Reading mutations in a minibinder designed against a bacterial sulfurtransferase

The starting design is a 71-residue helical minibinder modelled against a bacterial rhodanese-related sulfurtransferase.

Target: MDQLAALSEWYRAQCDGDWEHHYGIRIETCDNPGWIVRIDLTGTALASRRFVPIANHIGADGHPIGSQWLDCSVESGVWRGAGDESKLTAILDAFLTWTAQPA

Starting design: QSIEEFKEYLEKTKAIYRKMPPPEDHELTAGIALNQQMGVKSLDALEEYFKNNPEHYKLFLEAVEELKAEQ

This is the structural model for those sequences.
């Protein structure tokens, strides 16, 4: 199973006839350049699960340092992963790693 | 962190890693999983921890190689 298949499976598990009409997954590019992945956690089992923020090559001002960077956090019921243009799979790995933690 | 406590975190990390699809970057992904087990540290802080604790780093790299070989 690859990262896309694992993400799709997680998404399907959240679909109960109601959640998917309010919430979802967004994957987009950003101007750094890079990727941003946003995943709604509200109403899922992850909504109250602690996430240890990931900051790799992120300066004290919150801006990336150099061309290789990764920045993942949870805020206001949304998991947000961001990284440089080579990091889409790494962002998905970060989320999937967290989903695999024991409850 | 005693060496025994660190080994416990590594065993939990390996268990989580084995549930995942093969990652693109094995060391990075294992580090992410380890950080979630150890708590409130960033990946940058984990890198600094390994600089100050080379025996723990050696054990981590051995765990990464074990996981890669299973893929």
């Amino acid at each position: 199973m690859d990262q896309l298949a694992a993400l799709s499976e997680w998404y399907r598990a959240q679909c109960d006839g109601d959640w998917e009409h309010h919430y979802g997954i967004r994957i987009e590019t950003c101007d750094n350049p890079g990727w941003i992945v946003r995943i709604d956690l509200t109403g899922t089992a992850l909504a109250s699960r602690r996430f240890v923020p990931i900051a790799n090559h992120i300066g004290a001002d919150g801006h990336p340092i150099g061309s290789q960077w990764l920045d993942c956090s949870v805020e206001s019921g949304v998991w947000r992963g961001a990284g440089d243009e080579s990091k889409l799979t790494a962002i998905l790995d970060a989320f999937l790693t967290w989903t695999a933690q024991p409850a | 962190q005693s060496i025994e406590e660190f080994k416990e975190y590594l065993e939990k990390t390996k268990a989580i890693y084995r549930k995942m699809p093969p990652p693109e970057d094995h060391e990075l992904t294992a580090g992410i999983a380890l950080n979630q087990q150890m708590g409130v540290k960033s990946l940058d802080a984990l890198e600094e921890y390994f600089k100050n604790n080379p025996e723990h780093y050696k054990l981590f790299l051995e765990a990464v190689e074990e996981l890669k070989a299973e893929q």

The binder's first helix and the following loop lie along the target's C-terminal helix, from Thr89 to Ala100, and reach its N-terminus. The binder's second helix sets Ile32 against target Ile54, Ala94 and Thr97, while the start of its third helix meets the target strand around Asn56. All structures and binding outcomes here come from calculation, and none from experiment. Each round tests a mutation on the incumbent, the best design so far.

What happens with histidine in place of binder Pro23, a loop residue that only grazes target Gln3 and Asp93?

Computed binding goes down. Histidine grazes the same residues, while binder Ile32 loses target Thr97 and binder Gln37 loses its hydrogen bond to target Gln101. Proline's ring may help by restricting the loop's shape.

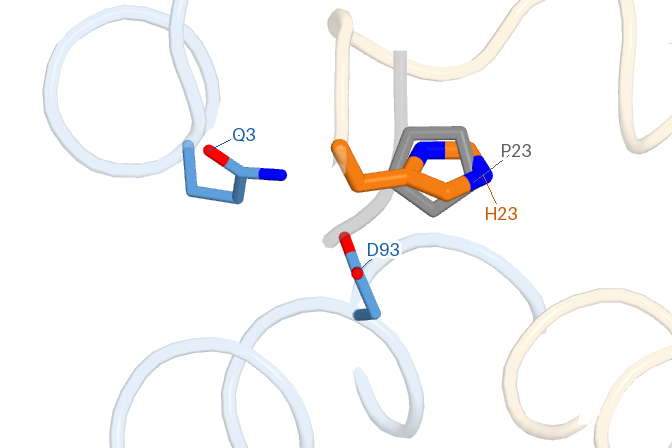
Histidine in place of Pro23 near target Gln3 and Asp93, with the old side chain gray, the new one orange and target residues blue. Each close-up shows one of several predicted models, with close polar atoms joined by dashes; the text counts only contacts that most of the models share.

Binder Leu28, in the second helix, brushes target Asn56, Leu70 and Ala90. How does serine fare in its place?

The variant ranks lower. Serine makes no steady contact, and despite some gains elsewhere, binder Ile32 and Leu43 lose packing on target Thr97 and Ile54, respectively. Leucine's nonpolar bulk probably helps seat the helix.

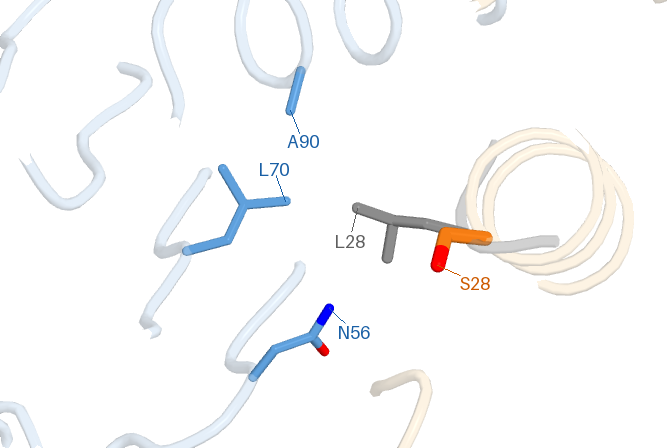
Serine in place of Leu28, with target Asn56, Leu70 and Ala90.

The backbone of binder Pro22 hydrogen-bonds to target Gln3. What does asparagine do at this loop position?

It is disfavored by the calculation. The backbone bond survives, but binder Ile32 slips off target Thr97. As at position 23, proline's stiffness may be what matters.

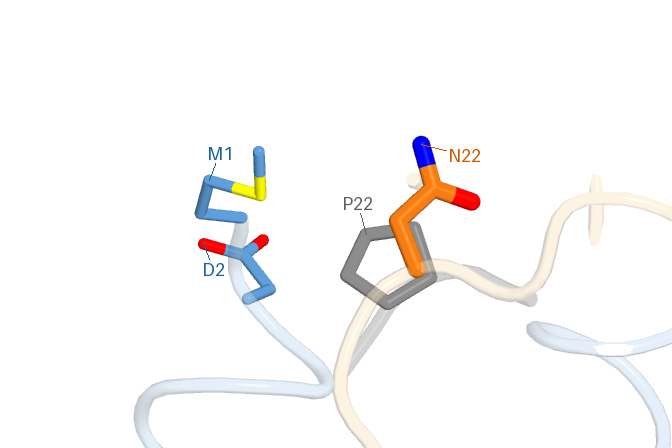
Asparagine in place of Pro22, with target Met1 and Asp2.

Binder Gln36, in the second helix, packs against target Phe51 and Val52 and hydrogen-bonds to the Val52 backbone. What follows from asparagine in its place?

Computed binding falls. Asparagine only skims target Val52, Thr97, Trp98 and Gln101. It carries the same amide on a chain one carbon shorter, apparently too short to pack or bond here.

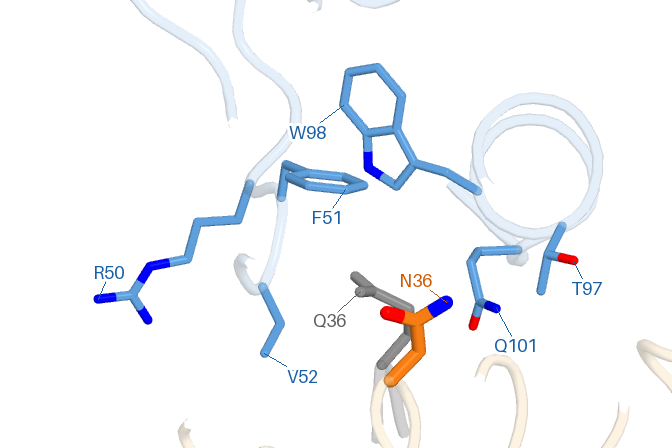
Asparagine in place of Gln36, with target Phe51, Val52, Thr97, Trp98 and Gln101.

On the same helix, binder Ala33 lightly touches target Thr97 and Gln101. How does glutamine compare?

It ranks lower. Glutamine makes only glancing contact with those residues and target Trp98. Amid other shifts, binder Ile32 loses target Thr97 and binder Gln37 its bond to target Gln101. The flexible polar chain may disturb its neighbors without settling itself.

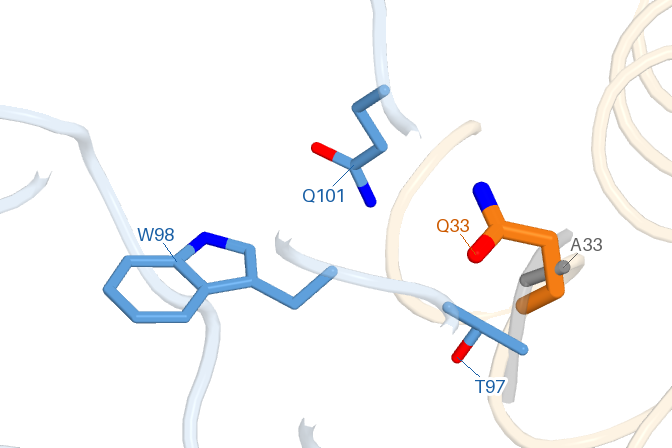
Glutamine in place of Ala33, with target Thr97, Trp98 and Gln101.

Binder Phe50, in the third helix, has no steady contact with the target. What is the effect of leucine there?

The mutation is favored by the calculation, and Leu50 is carried forward. Leucine makes no steady contact either, though binder Gln36 now packs against target Gln101. The contacts do little to explain the gain, which may come from packing within the binder.

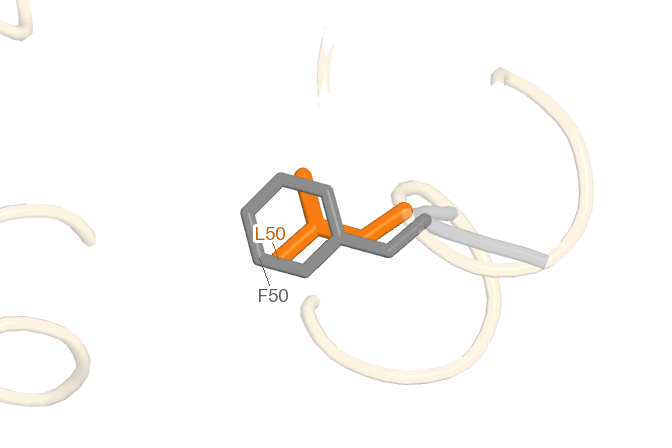
Leucine in place of Phe50, with no target residue close enough to draw.

Binder Glu24, in the first loop, rests against target Thr89. What happens with aspartate in its place?

The variant ranks far lower, and the calculation cannot place it on the target with confidence. The charge is unchanged, so reach may matter, but there are no reliable new contacts to check this against.

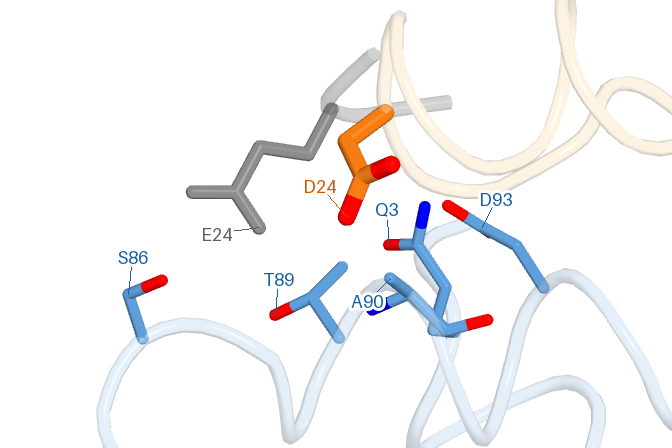
Aspartate in place of Glu24, laid onto the incumbent's pose, with target Gln3, Thr89 and Asp93.

Binder Asn35, in the second helix, makes only faint contact with target Val52 and Pro53. What does glutamine do there?

Computed binding goes up sharply, and Gln35 joins the incumbent. It hydrogen-bonds to the backbone of target Pro53, which the extra carbon probably brings within reach. The gain comes even though binder Ile32 loses target Thr97 and binder Gln36 and Gln37 lose target Gln101.

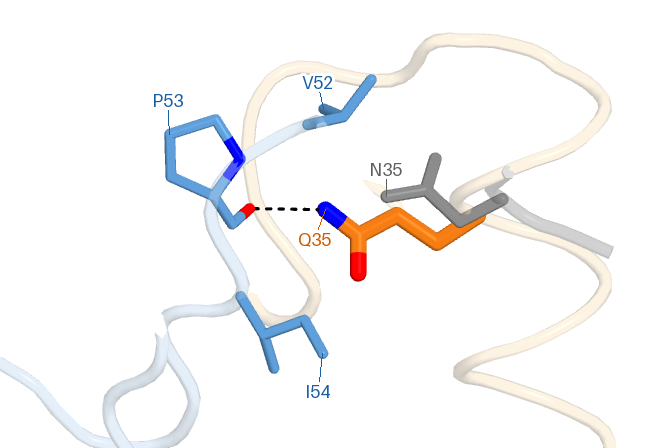
Glutamine in place of Asn35, with target Val52, Pro53 and Ile54.

From the third helix, binder Glu47 hydrogen-bonds to target Asn56. How does alanine fare in its place?

It is strongly disfavored by the calculation. Alanine has no steady target contact and no other contact changes, which points to the lost bond between the carboxylate and the target's amide.

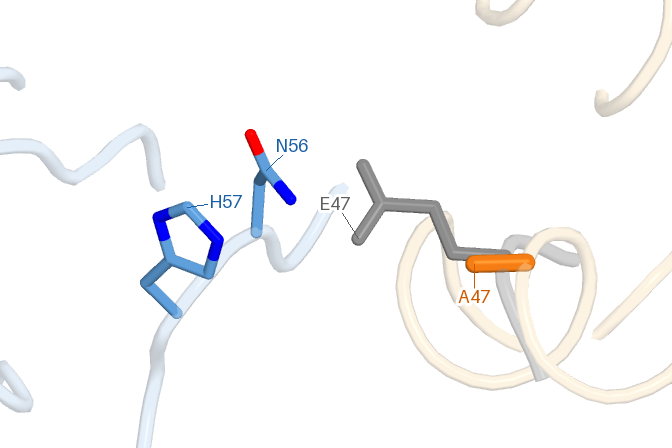
Alanine in place of Glu47, with target Asn56 and His57.

What about methionine in place of binder Gln36, which still packs against target Phe51 and Val52 and bonds to the Val52 backbone?

Computed binding stays about level, and the incumbent keeps glutamine. Methionine packs against target Thr97, Trp98 and Gln101 instead, and binder Ile32 and Gln37 recover their lost contacts. This seems to offset the missing backbone bond. Together with the asparagine result, it suggests that length matters more here than an amide.

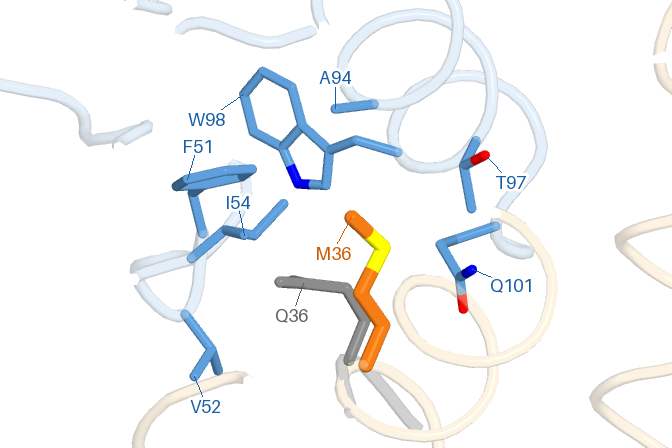
Methionine in place of Gln36, with target Phe51, Val52, Thr97, Trp98 and Gln101.

Binder Ala33 now just grazes target Thr97. What follows from isoleucine in its place?

The variant ranks higher and becomes the incumbent. Isoleucine packs against target Thr97, while binder Met20 trades target Asp93 for Ala100. A branched nonpolar side chain probably covers the threonine's methyl group better than alanine or glutamine can.

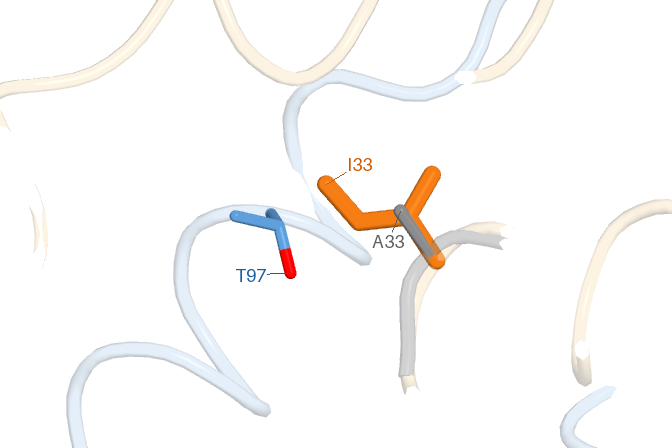
Isoleucine in place of Ala33, with target Thr97.

Binder Ser42, in the loop before the third helix, sits against target Ala55. How does isoleucine compare?

It ranks far lower, with no dependable placement of the binder on the target. Any reason is tentative: isoleucine may crowd the target strand, or the binder may miss a serine hydroxyl that could cap the helix.

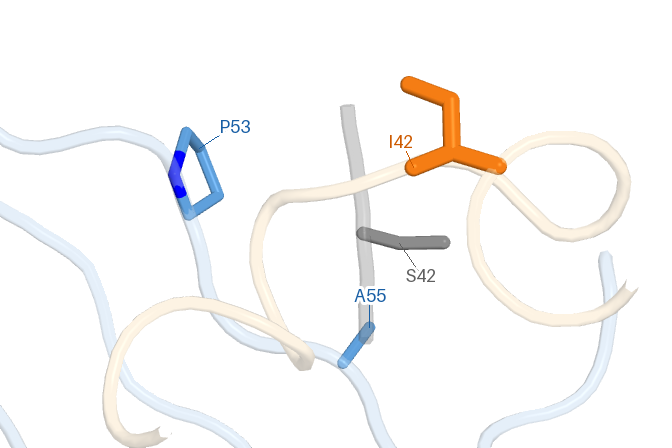
Isoleucine in place of Ser42, laid onto the incumbent's pose, with target Pro53 and Ala55.

Binder Pro21, in the first loop, now packs against target Met1, Asp2 and Ala6. What does glutamine do there?

Computed binding goes down. Glutamine packs only against target Gln3, and binder Ile16, Met20 and Leu28 lose target Thr97, Ala100 and Lys87, respectively. The compact ring probably both fits the target's N-terminus and steadies the loop.

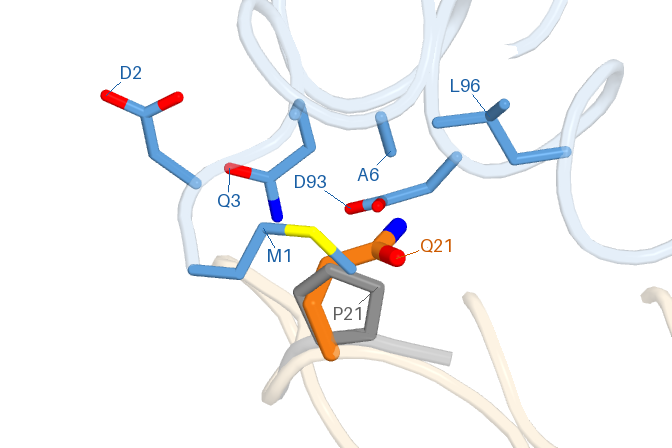
Glutamine in place of Pro21, with target Met1, Asp2, Gln3 and Ala6.

Binder Pro22 still bonds through its backbone to target Gln3. How does asparagine fare there in the present incumbent?

Again it is disfavored by the calculation. The bond persists, but binder Pro21 shifts from target Ala6 to Gln3, and binder Met20 loses target Ala100. The same result in two backgrounds supports a role for proline in shaping the loop.

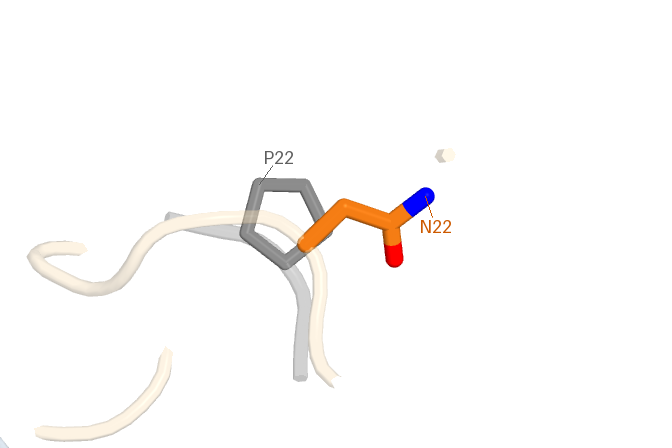
Asparagine in place of Pro22, with no target residue close enough to draw.

What happens with glutamine in place of binder Ile33, which packs against target Thr97?

The variant ranks lower. Glutamine forms a hydrogen bond to target Gln101 but gives up the packing. It has now trailed both alanine and isoleucine, suggesting that this site prefers a nonpolar side chain.

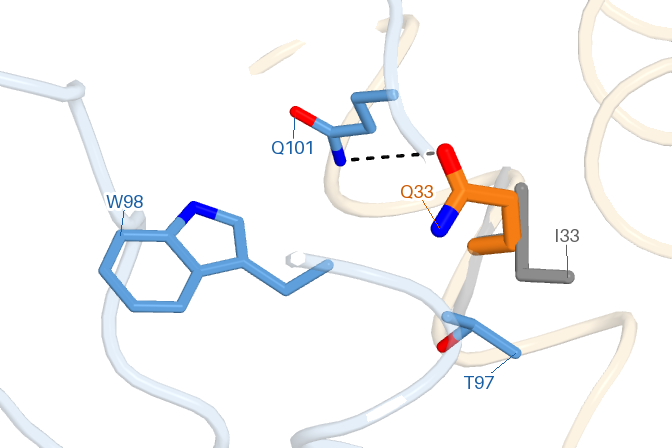
Glutamine in place of Ile33, with target Thr97, Trp98 and Gln101.

Binder Gln35 hydrogen-bonds to the backbone of target Pro53. What is the effect of tyrosine in its place?

Computed binding drops steeply. Tyrosine also bonds to that backbone and adds packing on target Val52 and Ile54, yet binder Ile16, Met20 and Leu28 lose target Thr97, Ala100 and Lys87. The bulky ring may fit locally only by tilting the rest of the binder.

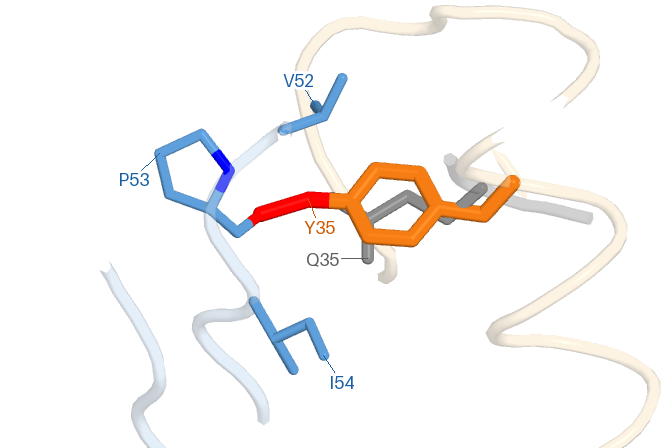
Tyrosine in place of Gln35, with target Val52, Pro53 and Ile54.

In the first helix, binder Ile16 packs against target Thr97, Ala100, Gln101 and Pro102. How does phenylalanine compare?

It is heavily disfavored by the calculation. Phenylalanine keeps those partners except Pro102, but binder Lys19 loses its packing and backbone bond at target Ala100, and binder Met20 loses target Leu96. The larger ring probably props the helices apart.

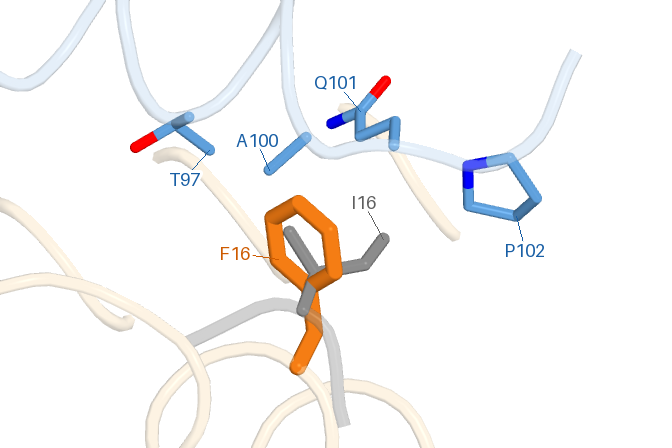
Phenylalanine in place of Ile16, with target Thr97, Ala100, Gln101 and Pro102.

The best design overall carries isoleucine in place of Ala33, glutamine in place of Asn35 and leucine in place of Phe50. It ranks far higher than the start, and its predicted interface is confident.

Final design: QSIEEFKEYLEKTKAIYRKMPPPEDHELTAGIILQQQMGVKSLDALEEYLKNNPEHYKLFLEAVEELKAEQ

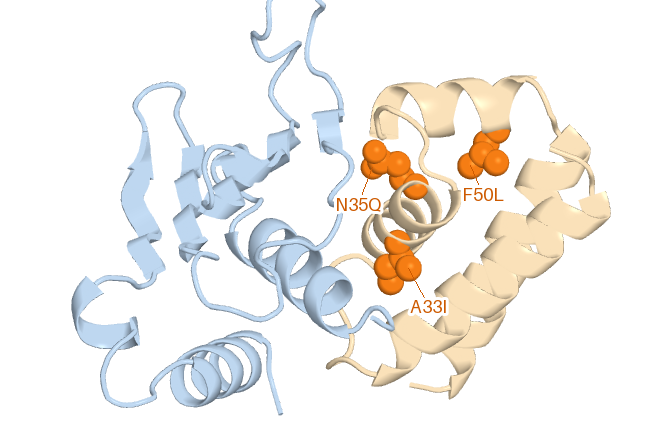
The whole final complex, with the target pale blue, the binder pale orange and the side chains that differ from the start as orange spheres.

Along the target's C-terminal helix, the predictions favor nonpolar, nonaromatic side chains: binder Ile16 and Ile33 against target Thr97, supported by binder Met20 and Ile32, which were never varied. They favor leucine at 28, prolines at 21 to 23 beside the target's N-terminus, and glutamate at 24 by target Thr89. Away from the interface, leucine is preferred to phenylalanine at binder position 50.

Along the target stretch from Phe51 to Asn56, they favor polar groups with the right reach: binder Gln35 to the Pro53 backbone, Glu47 to Asn56, and small Ser42 beside Ala55. Binder position 36 appears to need length, with glutamine and methionine about equal. The predictions argue against shortening the binder's side chains at 24, 28, 36 or 47, replacing those prolines, putting glutamine at 33, or adding bulk at 16, 35 or 42.